The binder covered a patch of the target formed mostly by the greasy and charged faces of its helices, with adjoining loops at the rim. The target was an anti-sigma factor antagonist from Polymorphospora rubra, possibly one domain of the full protein. The binder was a minibinder of 87 residues. All structures and outcomes described here came from a prediction model; none was measured.

Target sequence: MTFSTFNDLASLDALTLTWVTVGDGRVVLSVTGEVDIATSGELDRTLANVLHRPSVHRIEVDLAGLRFLDASGILALLRGSDRARRRGCQLLLTNVTPGVRRVLQITGASSVLGLGDGR

Starting binder sequence: SEAEERVEELVEKLVELAKDEDPDEEEVDELAKELAELLEENPDLVYVFVRIVVEIIAEDPENADAIKEIFNYLKEHNPDVLSLPPN

In the starting design, two binder helices and the C-terminal loop made most of the contacts. From helix 3, Val50 and Val54 reached a greasy stretch of the target that included Ala71, Ile74, Leu78, Ala109 and Val112. From helix 4, Phe71 lay against the target's Ala71, Ser72 and Leu75, while Asp65 formed a salt bridge with the target's Arg79. In the loop, Leu82 and Leu84 both touched the target's Ala71. This design was the first incumbent.

The first step combined two swaps, Glu62Lys in the loop before helix 4 and Phe71His in helix 4. Predicted binding was heavily reduced, and the incumbent stayed. Phe71 had packed against the target's Ala71, Ser72 and Leu75, whereas Glu62 had only grazed Arg86. The variant's own contacts could not be placed reliably. A likely reason is that histidine, smaller and more polar than phenylalanine, suited the greasy contact poorly, but the two swaps were not separated.

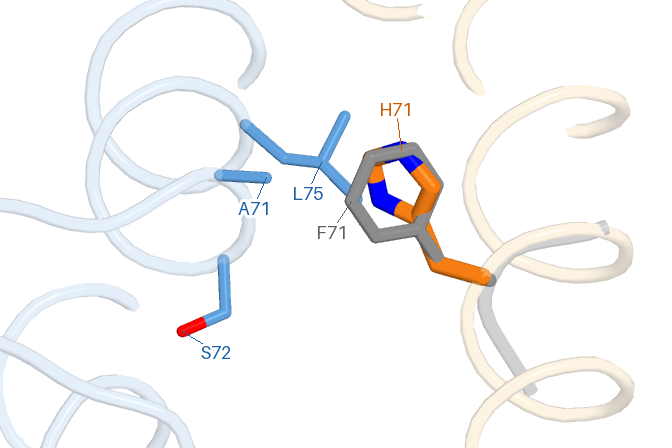
Phe71His, with the old side chain in gray, the new one in orange and the target's Ala71, Ser72 and Leu75 in blue, the variant laid onto the earlier design's pose. The close-ups each come from a single predicted structure, whose polar contacts are dashed; some don't hold up in repeat predictions, and the text doesn't count them.

The next step was a single swap in helix 3, Val54Ile. It brought a predicted loss, so Val54 was kept. In the incumbent, this valine sat against the target's Leu78, Gly108, Ala109 and Val112. Isoleucine is just as greasy but one carbon larger, so the space there may have been too tight for it. The model gave no dependable placement for the variant with which to check this.

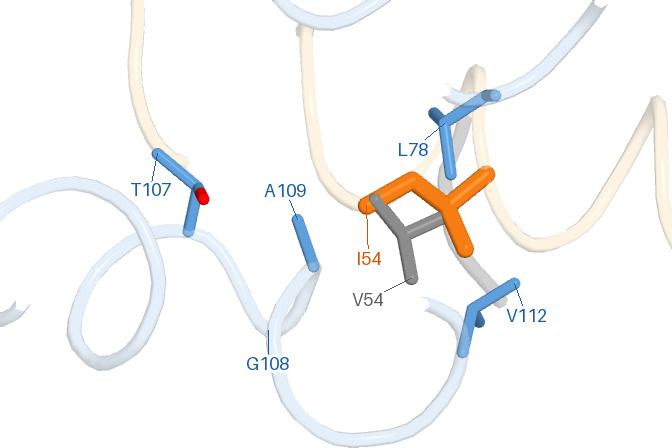
Val54Ile beside the target's Leu78, Thr107, Gly108, Ala109 and Val112.

Leu84Ala, in the C-terminal loop, was then tried alone. The predicted loss was large, and the incumbent was unchanged. Leu84 had covered the target's Asp70 and Ala71. Alanine keeps only a stub of that side chain, so lost greasy contact is the probable cause, although the variant's interface was not resolved with confidence.

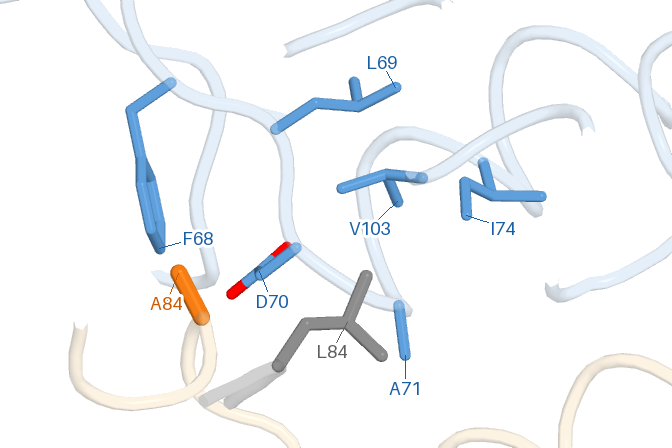
Leu84Ala near the target's Phe68, Leu69, Asp70, Ala71, Ile74 and Val103, the variant laid onto the earlier design's pose.

Helix 3 was revisited with Val54Ala. Predicted binding was again reduced, and valine stayed at this position. The old side chain had the same four target neighbors as before: Leu78, Gly108, Ala109 and Val112. Alanine is smaller than valine and probably filled the space less well, though here too the new contacts were uncertain.

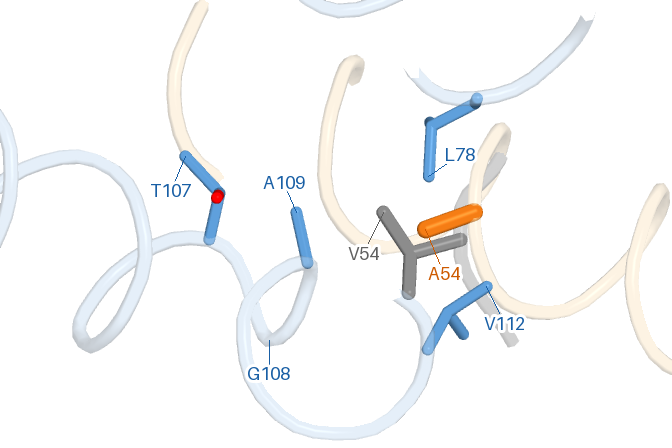
Val54Ala beside the target's Leu78, Thr107, Gly108, Ala109 and Val112.

Glu62Arg and Phe71Tyr were introduced together in the following step. The result was a large predicted loss, and neither swap was carried forward. Arginine placed a positive charge where Glu62 had lightly touched the target's Arg86, so repulsion may have contributed. Tyrosine, meanwhile, added a polar hydroxyl to the ring facing the target's Ala71, Ser72 and Leu75. With no reliable pose, the two effects could not be told apart.

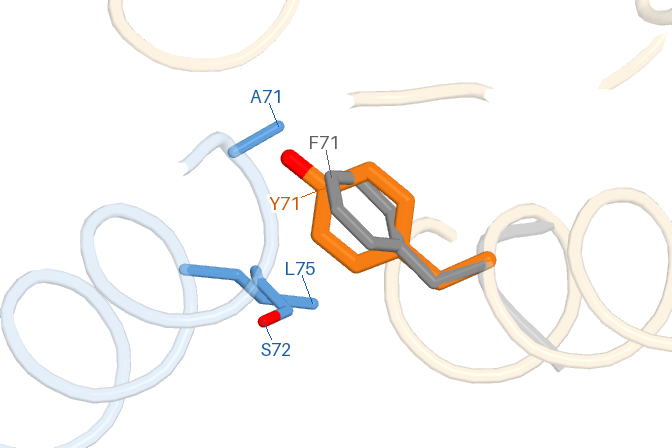
Phe71Tyr near the target's Ala71, Ser72 and Leu75, the variant laid onto the earlier design's pose.

Phe71Trp tested helix 4 with one swap only. Predicted binding was heavily reduced, and Phe71 remained in the incumbent. Tryptophan is aromatic and mostly greasy, like the phenylalanine that had packed on the target's Ala71, Ser72 and Leu75, but it is considerably bulkier. Its size is therefore the likelier problem, although the variant's contacts were not clear enough to confirm it.

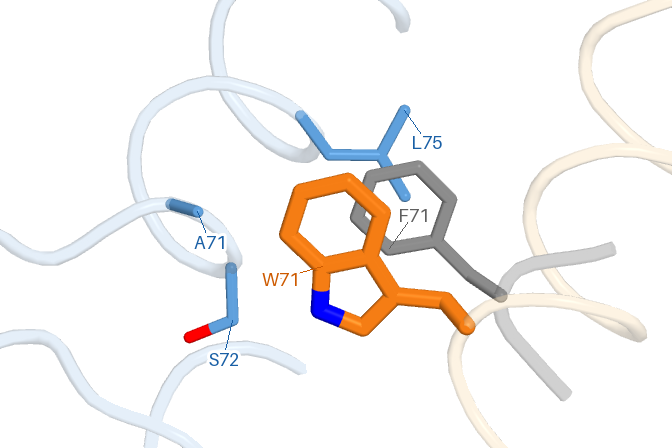
Phe71Trp near the target's Ala71, Ser72 and Leu75.

Three residues earlier in the same helix, Lys68Gln was tried. This gave a predicted gain, and the design with Gln68 became the incumbent. Lys68 had lain along the target's Arg79, close to a charge of its own sign; Gln68 instead packed on the target's Leu75. Relief from that repulsion probably helped, even though the contact between the binder's Ile57 and the target's Leu78 was lost.

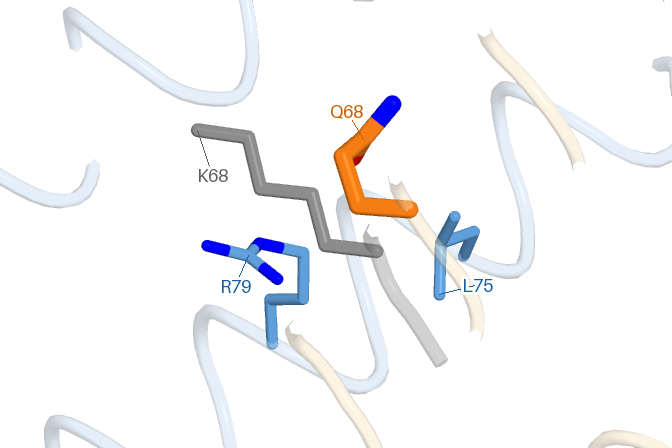
Lys68Gln near the target's Leu75 and Arg79.

Ala64Ser and Phe71Tyr, both in helix 4, were next swapped into this new incumbent. They produced a large predicted loss and were dropped. The contacts do not explain it: the backbone of residue 64 kept its hydrogen bond to the target's Arg79, and Tyr71 still packed on the target's Ala71, Ser72 and Leu75. The added hydroxyls may have been costly near greasy surface, but neither swap was isolated.

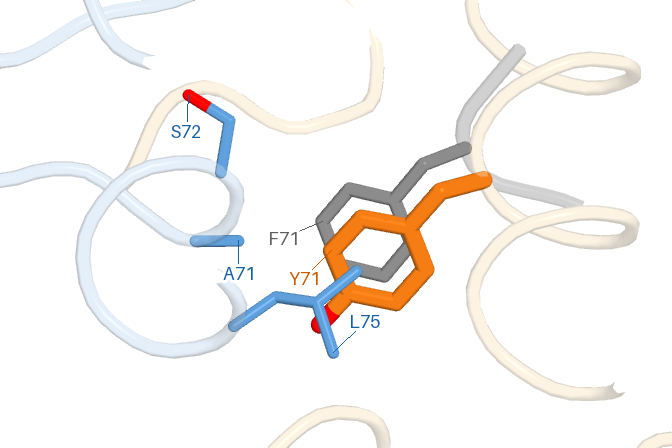
Phe71Tyr near the target's Ala71, Ser72 and Leu75.

Val54Ala returned in another step, this time paired with Ala64Val in helix 4. Predicted binding was reduced, and the incumbent held. Residue 54 exchanged its packing on the target's Gly108 and Ala109 for contact with Leu78. Val64 packed on the target's Arg79, but the backbone hydrogen bond from residue 64 to that arginine disappeared. The side chain of the binder's Lys75 gained a hydrogen bond to the backbone of the target's Ile37, which evidently did not make up the difference. The smaller side chain at 54 may again have filled its space poorly.

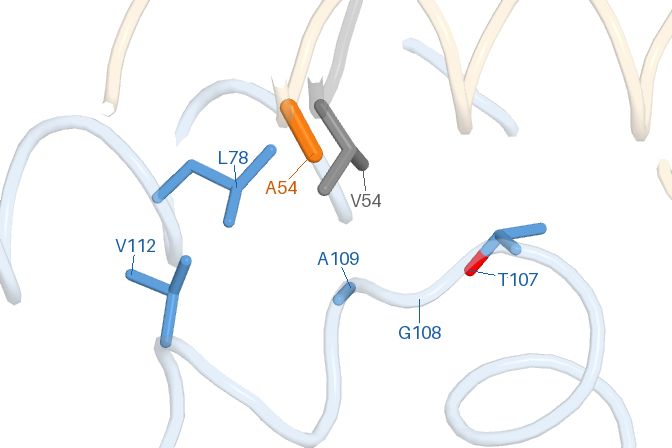
Val54Ala beside the target's Leu78, Thr107, Gly108, Ala109 and Val112.

Glu62Leu then tested the loop before helix 4 by itself. It gave a predicted loss, so Glu62 stayed. The glutamate had made only slight contact with the target's Arg86, and the leucine made no lasting contact with the target at all. Losing a negative charge near a positive one is a plausible reason, though such a light touch leaves it tentative.

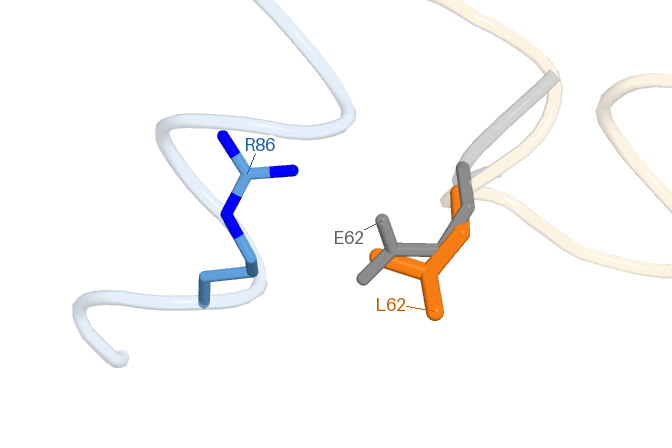
Glu62Leu near the target's Arg86.

The following step paired Glu55Gln in helix 3 with Gln68Trp in helix 4. Predicted binding was greatly improved, and both swaps entered the incumbent. Residue 55 had no steady target contact before or after. At 68, glutamine had packed only on the target's Leu75; tryptophan packed on Leu78 and Arg79 and formed a hydrogen bond with Asp82. The binder also shifted, bringing its Val46 onto the target's Ala71 and its Phe49 and Val50 onto Leu75, while the salt bridge from Asp65 to Arg79 was lost. The broad, mostly greasy tryptophan probably gave more contact, but this step alone could not assign the gain to it.

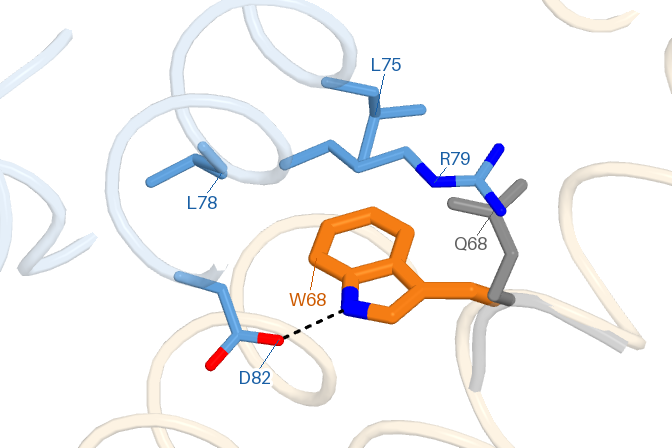
Gln68Trp near the target's Leu75, Leu78, Arg79 and Asp82, the old binder laid onto the new pose.

Arg51Gln, in helix 3, was tried on that design. The outcome was a predicted loss, and Arg51 was retained. Gln51 kept the packing on the target's Thr107, and its side chain even gained a hydrogen bond to the backbone of Ile106. Elsewhere, however, the binder's Val46, Phe49 and Val50 lost their contacts with the target's Ala71 and Leu75, and its Asp65 came close to the like-charged Asp82. The lost greasy packing probably outweighed the new hydrogen bond.

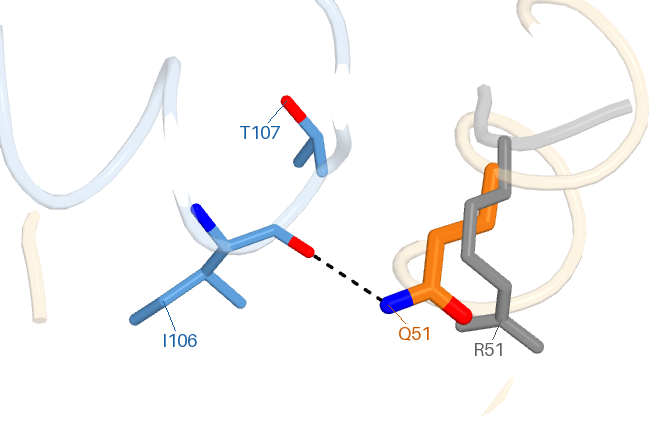
Arg51Gln near the target's Ile106 and Thr107.

Lys13Glu in helix 1 was next combined with Trp68Gln, which restored the earlier residue in helix 4. Predicted binding fell by a large margin, and Trp68 was kept. Residue 13 touched no part of the target steadily in either form. Gln68 only brushed the target's Leu75 and Arg79, losing the packing on Leu78 and the hydrogen bond to Asp82, and the binder shifted again. Since Gln55 was still present, the result suggests that tryptophan had supplied much of the previous gain, with some doubt left by the accompanying Lys13Glu.

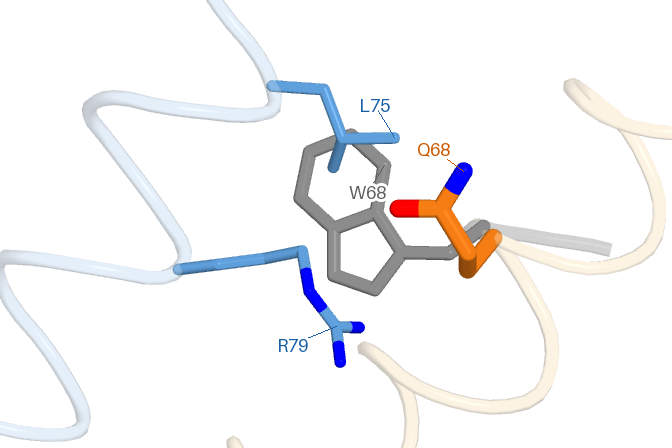
Trp68Gln near the target's Leu75 and Arg79, the old binder laid onto the new pose.

Leu39Met in helix 2 and Tyr47Phe in helix 3 were swapped in together. Predicted binding was essentially unchanged, and the incumbent was left as it was. Residue 39 had no steady target contact in either form. The side chain of Tyr47 had formed a hydrogen bond to the backbone of the target's Ala71 and had packed on Ala71, Ile74 and Thr107; Phe47 kept only Thr107. The binder's Lys75 also moved away from the like-charged Arg79, which may have offset part of the loss.

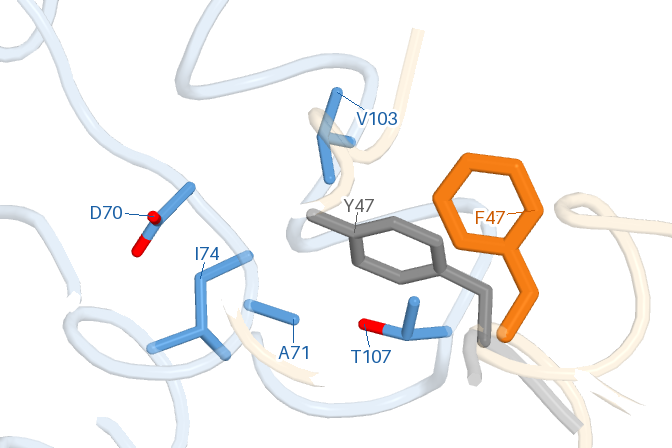
Tyr47Phe near the target's Asp70, Ala71, Ile74, Val103 and Thr107.

Tyr47Phe was tried again, now with Ala18Leu in helix 1. This pair gave a predicted loss and was not adopted. Residue 18 did not contact the target steadily. Phe47 rested on the target's Ile106 instead of Ala71, Ile74 and Thr107, and the binder's Val46, Phe49 and Val50 gave up their packing on Ala71 and Leu75. That loss of greasy contact fits the outcome, but the step does not show which swap caused it.

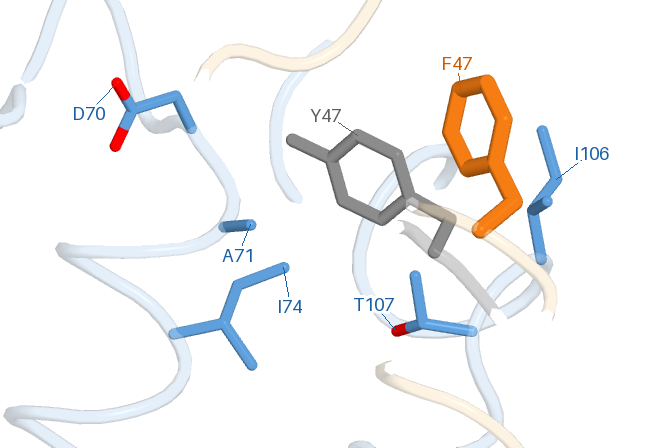
Tyr47Phe near the target's Asp70, Ala71, Ile74, Ile106 and Thr107.

In another pairing, Tyr47Phe was joined by Leu84Phe in the C-terminal loop. The result was a predicted gain, and both swaps were carried into the incumbent. Phe47 packed on the target's Ala71, Val103 and Thr107, without the tyrosine's hydrogen bond. Residue 84 kept its backbone-to-backbone hydrogen bond with the target's Ala71. Nearby, the binder's Pro85 gained contact with Asp70, and its Asn87 packed on Phe68 and formed a hydrogen bond with Glu34. The larger greasy ring at 84 may have helped the loop settle, but the two swaps were not tested apart.

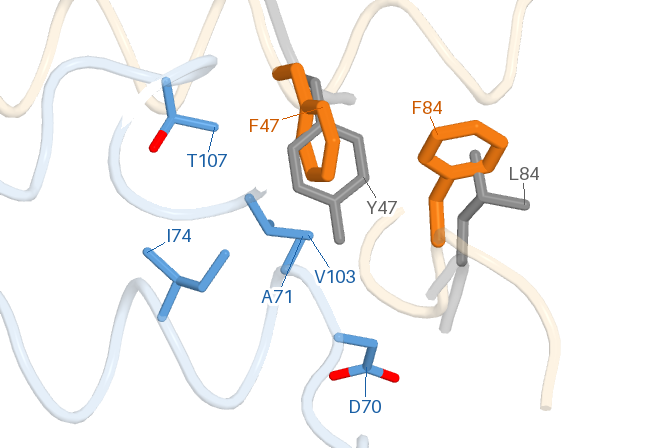
Tyr47Phe and Leu84Phe near the target's Asp70, Ala71, Ile74, Val103 and Thr107.

Ser83His changed the residue just before Phe84. It caused a large predicted loss, and Ser83 stayed. The serine had lightly touched the target's Ile37 and Asp70; the histidine kept only a faint contact with Asp70. Further away, the binder's Val46 and Phe47 lost their packing on the target's Ala71, and Phe47 also left Val103, while some contacts formed elsewhere. The bulkier side chain may have disturbed the loop, but the contacts only partly account for so large a drop.

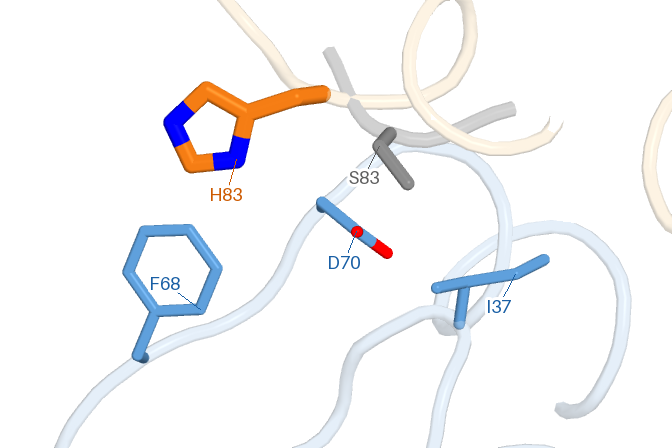
Ser83His near the target's Ile37, Phe68 and Asp70.

Ile57His, in helix 3, was tried on the same incumbent. Predicted binding was reduced, and the isoleucine was kept. Ile57 had packed on the target's Leu78, Asp82 and Val112; His57 held on to Leu78 and Val112 but lost Asp82. A more polar side chain probably suited these greasy neighbors less well. Contacts from the binder's Val46 and Phe47 to the target's Ala71 were also lost.

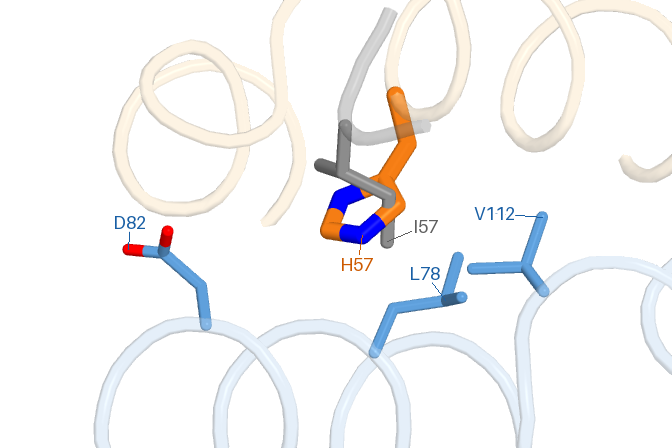
Ile57His near the target's Leu78, Asp82 and Val112.

The best design overall was therefore the one carrying Tyr47Phe, Glu55Gln, Lys68Trp and Leu84Phe relative to the start. Its predicted binding was greatly improved over the starting design, and its modelled interface was well defined.

Final binder sequence: SEAEERVEELVEKLVELAKDEDPDEEEVDELAKELAELLEENPDLVFVFVRIVVQIIAEDPENADAIWEIFNYLKEHNPDVLSFPPN

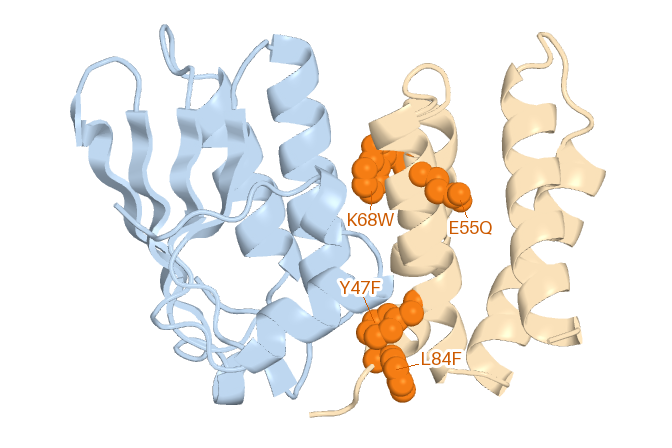
The whole final complex, with the target in pale blue, the binder in pale orange and the side chains that differ from the start shown as orange spheres.

Taken together, the predictions favored a binder that lays a closely fitted greasy face on the target's helices and secures its edges with a few polar contacts. In helix 3, Val54 was best left as valine: isoleucine and alanine each brought a predicted loss alone, and alanine did so again beside Ala64Val. Ile57 favored a greasy side chain over histidine, and Arg51 was preferred to glutamine. Phenylalanine was acceptable at 47, but its results varied with the accompanying swap, so its own value remained unclear.

In helix 4, position 68 favored a broad aromatic side chain beside the target's Leu78, Arg79 and Asp82. Lysine was the weakest choice tried there, glutamine was better, and tryptophan came with the largest gain, though always alongside another swap. Position 71 favored phenylalanine: tryptophan alone was much worse, and histidine and tyrosine also failed, in combination with other swaps.

In the loops, position 84 needed a sizeable greasy side chain. Alanine alone was much worse than leucine, while phenylalanine was part of a favorable pair. Ser83 was best kept small, and Glu62 was best kept negative near the target's Arg86; leucine alone was worse there, and lysine and arginine appeared only in pairs with large losses. The choices to avoid were a positive charge at 68 beside the target's Arg79, a changed ring at 71, and either trimming or enlarging the side chain at 54.